# Minibinder mutations against mitochondrial iron sulfur cluster assembly protein 2

The target was eukaryotic iron sulfur cluster assembly protein 2, mitochondrial.

Target sequence: MNANDQDVGTGIVGAPACGDALKFQIRVDDKTGVIKEVKFRAFGCPAAVASSSLATTMIEGKTLEEALKIKNTEIANELNLPPVKLHCSMLAQEAIHAAVDSYLKKHNKAVEDLKK

Starting binder: GTRVDDFIFRRNKKADSKSARKAIKALLSLILSAASGNDPDARFEVEAEDEGDERIFRIRIIKRA

Co-folded model of the target and the binder:
């Protein structure tokens, strides 16, 4: 996906203390607000990679509003992450929010416009 | 960094949510099996993209050199 495309949102997030990094890209149908395609590249420990992979599966076919409602606890519970790895699921949630925010900014909107 | 192993995992995009979660758990099992070489500093790189009706995960074990 080209980050310069008007219908693409890109989120790049990292946890420097853990050395985890995630690049998350969504392509959105501008008419419906539905996420049509999700690509990602993740670097880190097994928990970070698994959280990212599950997050992409959970948001595919969802609207931006639905994607923003996905919480790190849902990801962590599905993967049975131990408490010390919970921040990995937070990184995936943050990446979703960053990608959605990136897309909305291209359309002169904000995340707050969706959550209400 | 050295790419020691490339693993390819394929998931059917038309699978329901339950099947998708099973596929991710299988991916975790594959990653953990690859990490069983006992390197606690092992890092992983995953890329995902669509190919037709399948979503392709490429998993690489990255060693810090």
């Amino acid at each position: 996906m080209n980050a310069n495309d008007q219908d693409v949102g890109t989120g790049i997030v990292g946890a420097p203390a853990c050395g985890d990094a995630l690049k998350f890209q969504i392509r959105v149908d501008d008419k419906t607000g539905v996420i049509k395609e999700v690509k990602f590249r993740a670097f880190g420990c097994p928990a970070a990679v698994a959280s990212s992979s599950l997050a992409t599966t959970m948001i595919e076919g969802k609207t931006l509003e639905e994607a923003l409602k996905i919480k790190n606890t849902e990801i962590a519970n599905e993967l049975n992450l131990p408490p010390v790895k919970l921040h990995c699921s937070m990184l995936a949630q943050e990446a979703i929010h960053a990608a959605v925010d990136s897309y909305l900014k291209k359309h002169n909107k904000a995340v707050e416009d969706l959550k209400k | 960094g050295t790419r020691v192993d490339d693993f390819i995992f394929r998931r059917n995009k038309k699978a329901d949510s339950k099947s998708a979660r099973k596929a991710i758990k299988a991916l975790l099992s594959l990653i953990l099996s690859a990490a069983s070489g006992n390197d606690p500093d092992a890092r992983f790189e995953v890329e995902a993209e669509d190919e037709g009706d399948e979503r392709i995960f490429r998993i690489r074990i990255i060693k810090r050199a």

All structures and binding effects here came from computational prediction, not laboratory measurement.

## Trial 1

Swapped into the starting design, F44V boosted predicted binding and was kept. Like phenylalanine, this strand valine hydrogen-bonded backbone to backbone with target G44 and rested against target P46 and V49. Valine's preference for strands may have helped, and binder E49 also gained a salt bridge to target K39.

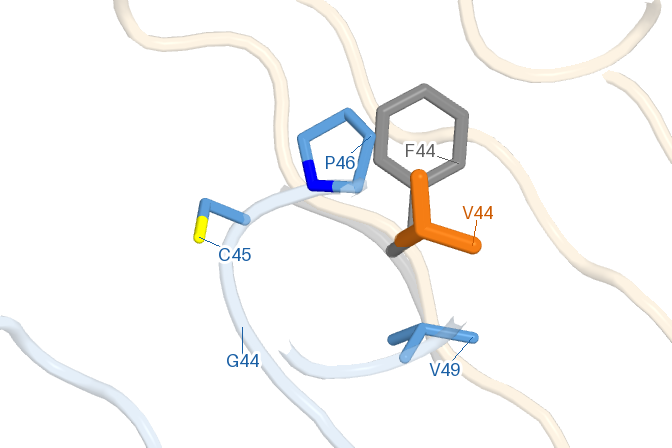
F44V beside target G44, P46 and V49, with the old side chain gray, the new one orange and target residues blue. In every panel, a dashed line is a polar contact in that particular model; the text follows the consensus of the predictions, so the two can differ.

## Trial 2

With V44L/V46F, the target was predicted to be held far more weakly. Both valines had paired with the target's backbone and touched its V49. Larger side chains may have crowded that junction, but the model found no reliable binding arrangement to inspect.

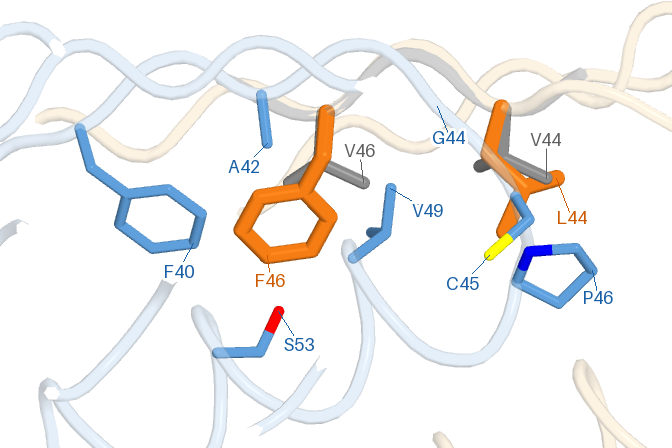
V44L/V46F near target F40, A42, G44 and V49.

## Trial 3

According to the prediction, L32F/E47Q/R55W bound far worse than the running best. Binder L32 had touched target P46, while E47 and R55 had formed salt bridges with target K39 and E60. The mutations removed both charges and added bulk, but the complex was too uncertain to single out a cause.

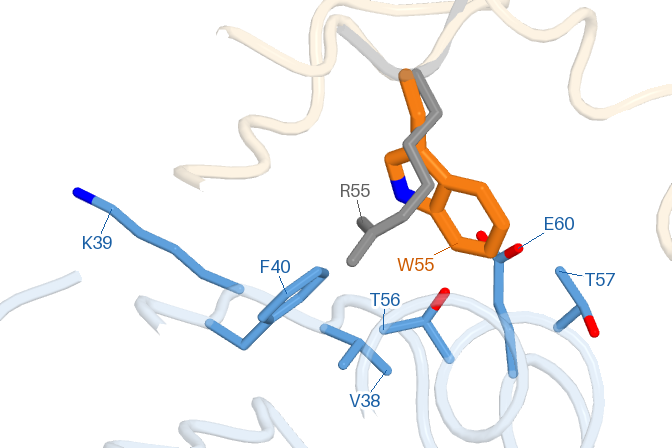
R55W near target V38, T56 and E60.

## Trial 4

L28Y strengthened modelled binding and was carried forward. On the binder's helix, leucine had reached only target A50, whereas tyrosine covered target P46, A47, A50, L79 and L81. The ring probably filled this nonpolar patch better. Binder loop residues P40 and D41 also picked up a backbone hydrogen bond and a salt bridge, respectively, to target K85.

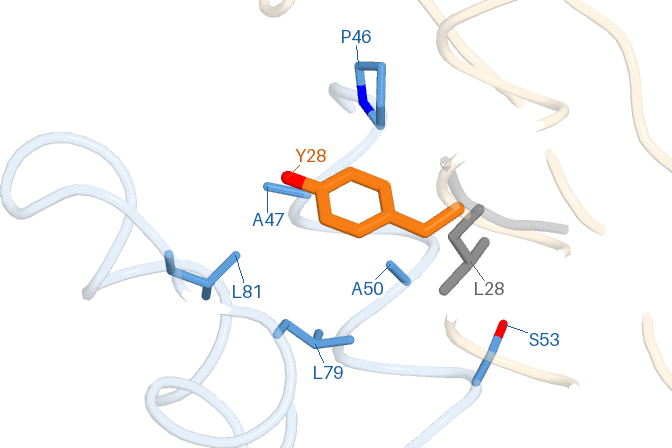
L28Y among target P46, A47, A50, L79 and L81.

## Trial 5

I24V/I31F was expected to loosen the hold on the target. Both helix positions kept their target partners: S53 and L54 for residue 24, P46 and V49 for residue 31. The loop's links to target K85 disappeared, however, suggesting that the altered side-chain sizes shifted how the binder sat.

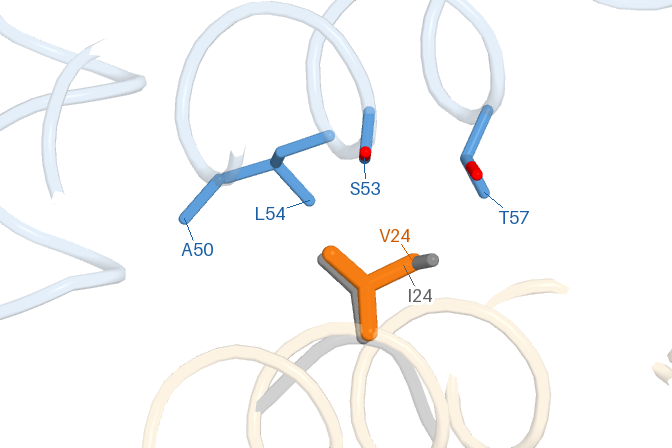
I24V beside target S53 and L54.

## Trial 6

The E45L/F57Y variant was predicted to bind better and became the running best. Leucine gave up a salt bridge to target R41 but lay against that residue and target F43, while binder E47 took over the bridge. Tyrosine on the third strand kept target F40 and lost S53. Nonpolar packing with the charge pairing preserved might explain the gain, though neither mutation was tried alone.

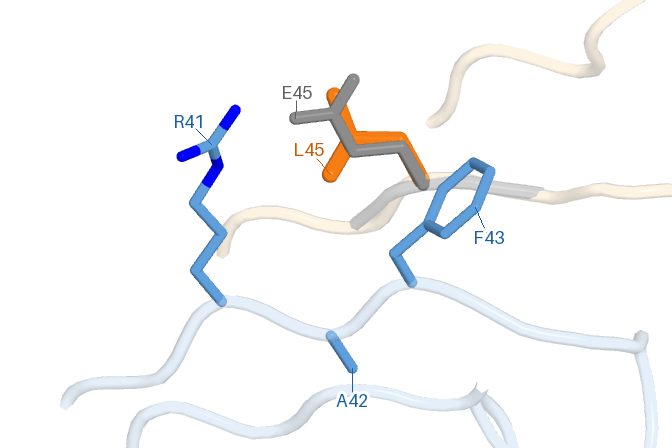
E45L beside target R41 and F43.

## Trial 7

S17K/D50P impaired computed binding. Binder position 17 had no lasting target contact before or after. Proline removed a negative charge near target E37 and leaned on target E37 and K39, which looked helpful, but binder R11 lost its hydrogen bond to target T57. The contacts left the cause unclear.

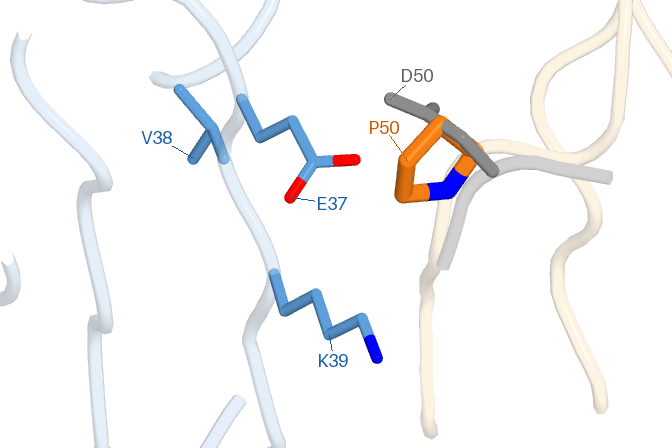
D50P near target E37 and K39.

## Trial 8

With R11Y/I24V, the predicted grip was much weaker. On the first strand, arginine had hydrogen-bonded to target T57 and formed a salt bridge with target E60; tyrosine merely grazed T57. Valine still met target S53 and L54, but the links to target K85 vanished. Losing arginine's polar contacts plausibly contributed.

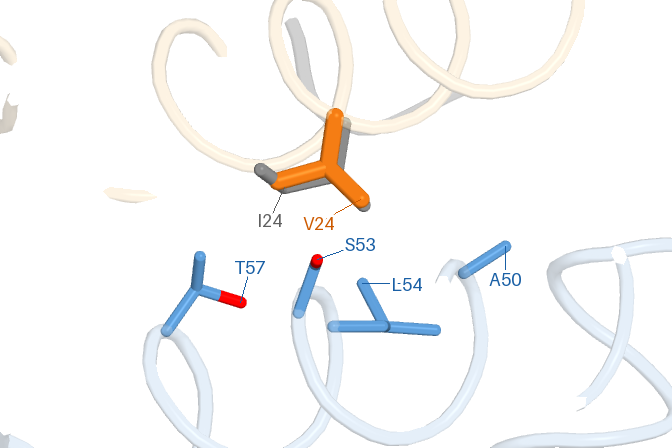
I24V against target S53 and L54.

## Trial 9

In the model, K13R/R21Y/D50P outperformed the running best, and all three were kept. Loop residue K13 had made no consistent contact, whereas arginine hydrogen-bonded to the backbone of target K36 and paired with target E60, which binder R11 released. On the helix, Y21 surrendered salt bridges to target E74 and E78 but extended its packing from target L54, M58 and E78 to T57. Proline again replaced the repulsion near target E37. Having appeared in both a loss and a gain, D50P could not be credited by itself.

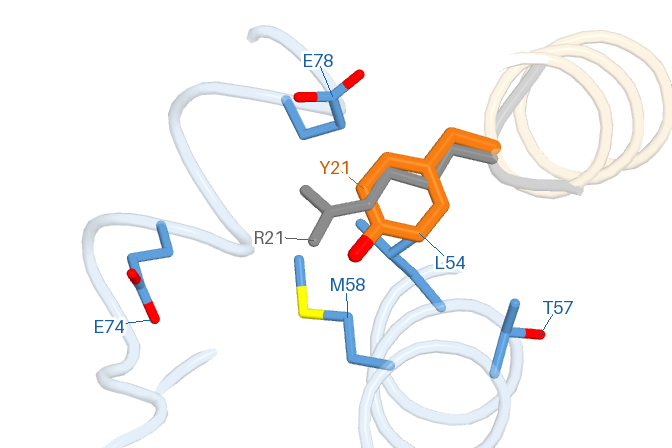
R21Y near target L54, T57, M58 and E78.

## Trial 10

L32V/R43S/V44F sharply reduced predicted binding. Binder R43 had formed a salt bridge with target D20, hydrogen-bonded to the backbone of target G19 and lain across target F43 and G44. Serine lacks that charge and reach. The other mutations flanked target P46 and included undoing trial 1. No dependable complex emerged, so blame could not be divided.

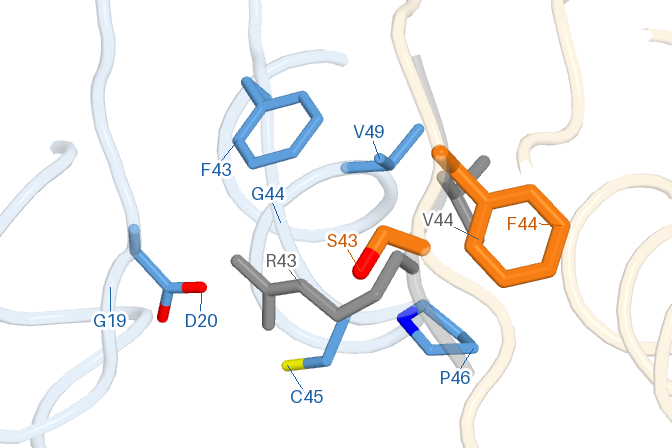
R43S/V44F near target G19, D20, F43, G44 and P46.

## Trial 11

K25R/V46A was expected to hold the target more tightly and was adopted. On the helix, arginine preserved lysine's salt bridge to target E78. Alanine lost target F40 but kept target V49 and the backbone bond to target A42, while binder I31 regained contact with V49. A smaller residue at 46 may have let the binder settle closer, although the pair was never separated.

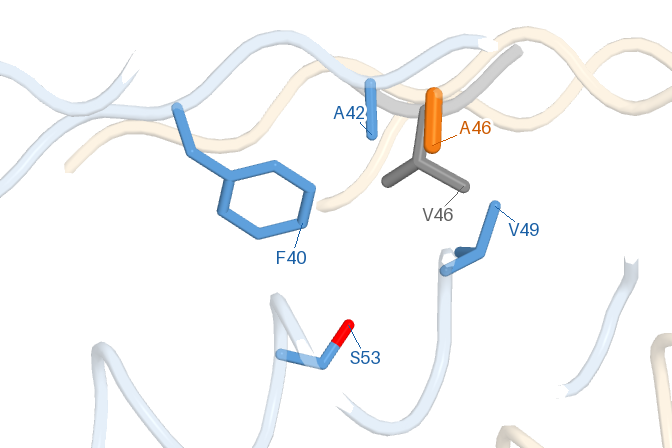
V46A near target F40, A42 and V49.

## Trial 12

The prediction put R3V/I31L far below the running best. Binder position 3, in a loop, made no sustained target contact either way, and leucine retained target P46 and V49. Yet the binder's 40–42 loop lost its contacts with target K85 and P46, a possible source of the drop.

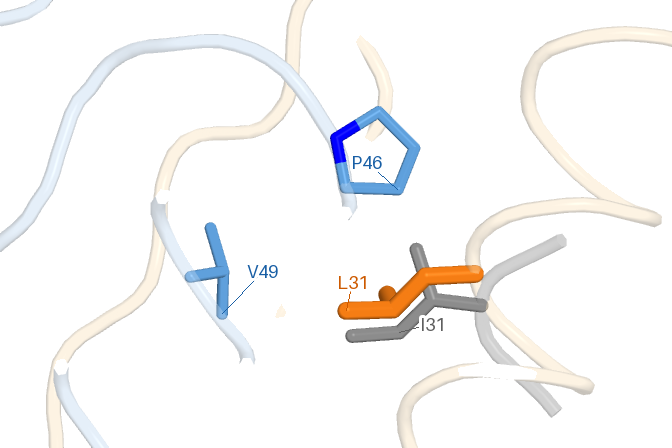
I31L beside target P46 and V49.

## Trial 13

R13Q/Y57W greatly weakened modelled binding. Glutamine managed a hydrogen bond to target E60 but lost the salt bridge and the bond to target K36. Tryptophan kept target F40 and hydrogen-bonded to target S53, while binder R11 and Y21 lost target T57. The missing charge, the bigger ring or both could have been responsible.

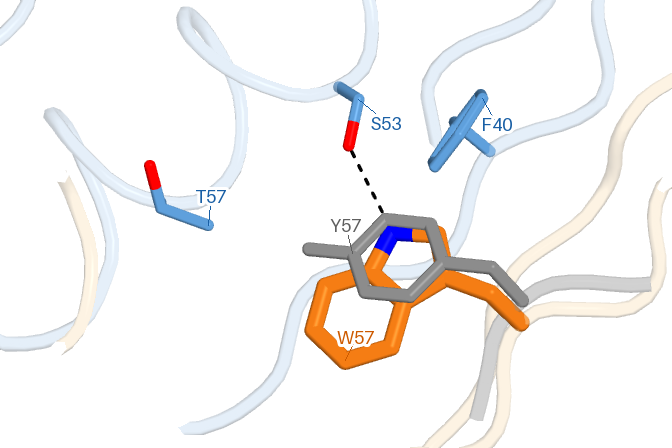
Y57W near target F40, S53 and T57.

## Trial 14

With A20Q/I24V/A35Y, the computed hold was far weaker. On the helix, glutamine pressed against target T57, which alanine had only brushed, and binder R11 lost its packing there. Valine kept its partners, and the loop tyrosine newly reached target P46. These contacts did not explain so large a drop. Every variant containing I24V had fared poorly, but always alongside other mutations.

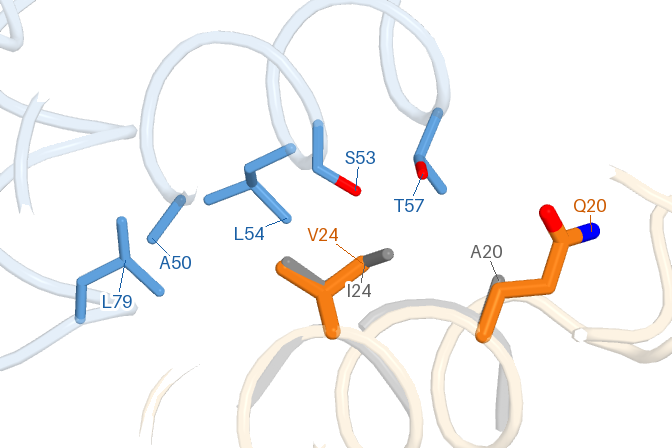
A20Q/I24V near target S53, L54 and T57.

## Trial 15

L30R was predicted to bind much worse than the running best. Neither side chain engaged the target steadily, though binder A42 lost target P46. This helix leucine may have supported the binder's own fold, a job poorly suited to a charged residue.

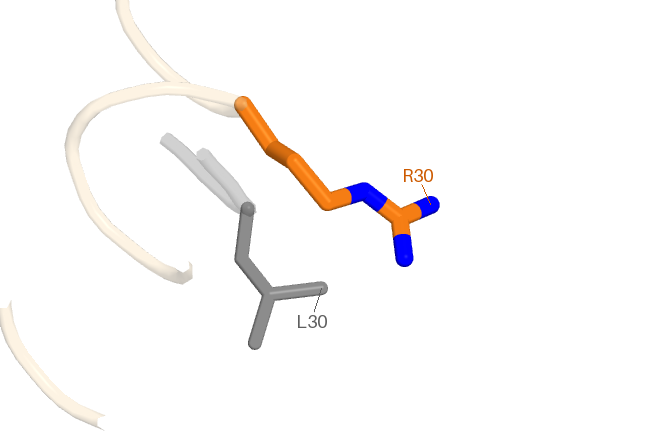
L30R with the old binder overlaid on the new pose and no target residue near enough to draw.

## Trial 16

I31L alone lowered predicted binding. Leucine still touched target P46 and V49, but binder A42 again lost P46, suggesting that isoleucine's branching fitted better. The drop was smaller than in trial 12, so R3V probably added to that loss.

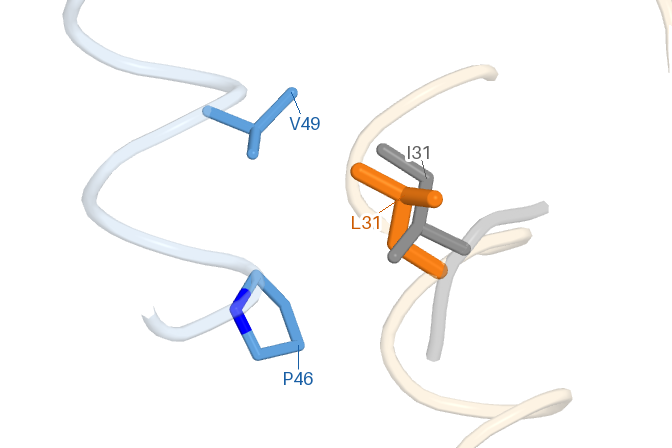
I31L against target P46 and V49.

## What the predictions favored

The best design came from trial 11 and was predicted to bind far better than the start, with a confidently modelled interface. It carried K13R/R21Y/K25R/L28Y/F44V/E45L/V46A/F57Y/D50P.

Final binder: GTRVDDFIFRRNRKADSKSAYKAIRALYSLILSAASGNDPDARVLAEAEPEGDERIYRIRIIKRA

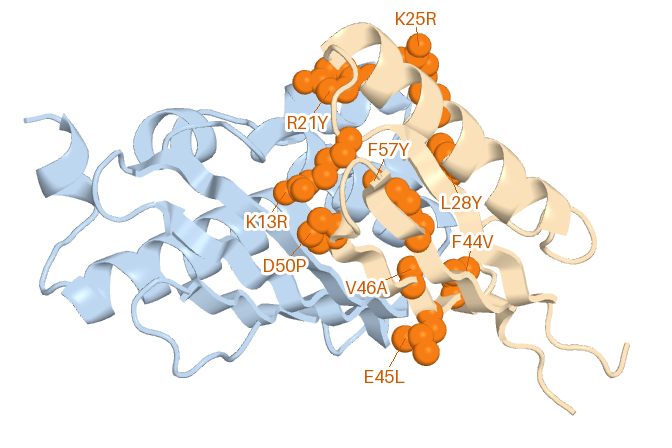
The final complex, with the target pale blue, the binder pale orange and side chains changed from the start as orange spheres.

The predictions favored a binder strand paired with target F40, A42 and G44, carrying small residues at 44, 46 and 48 and leucine at 45. Against the target's helices, they favored tyrosines at binder positions 21 and 28, with I24, I31 and L32 completing the nonpolar face. Only F44V and L28Y were isolated as gains.

Around that core, the favored design matched charges: binder R13, R25 and R43 faced target E60, E78 and D20, while binder D41, E47 and E49 faced target K85, R41 and K39. Binder R11 hydrogen-bonded to target T57.

The predictions argued against leucine at binder position 31 and arginine at 30. Less certainly, since these came in combinations, they disfavored shortening I24, enlarging 44 and 46 together, putting tryptophan at 55 or 57, and removing the arginines at 11, 13 or 43.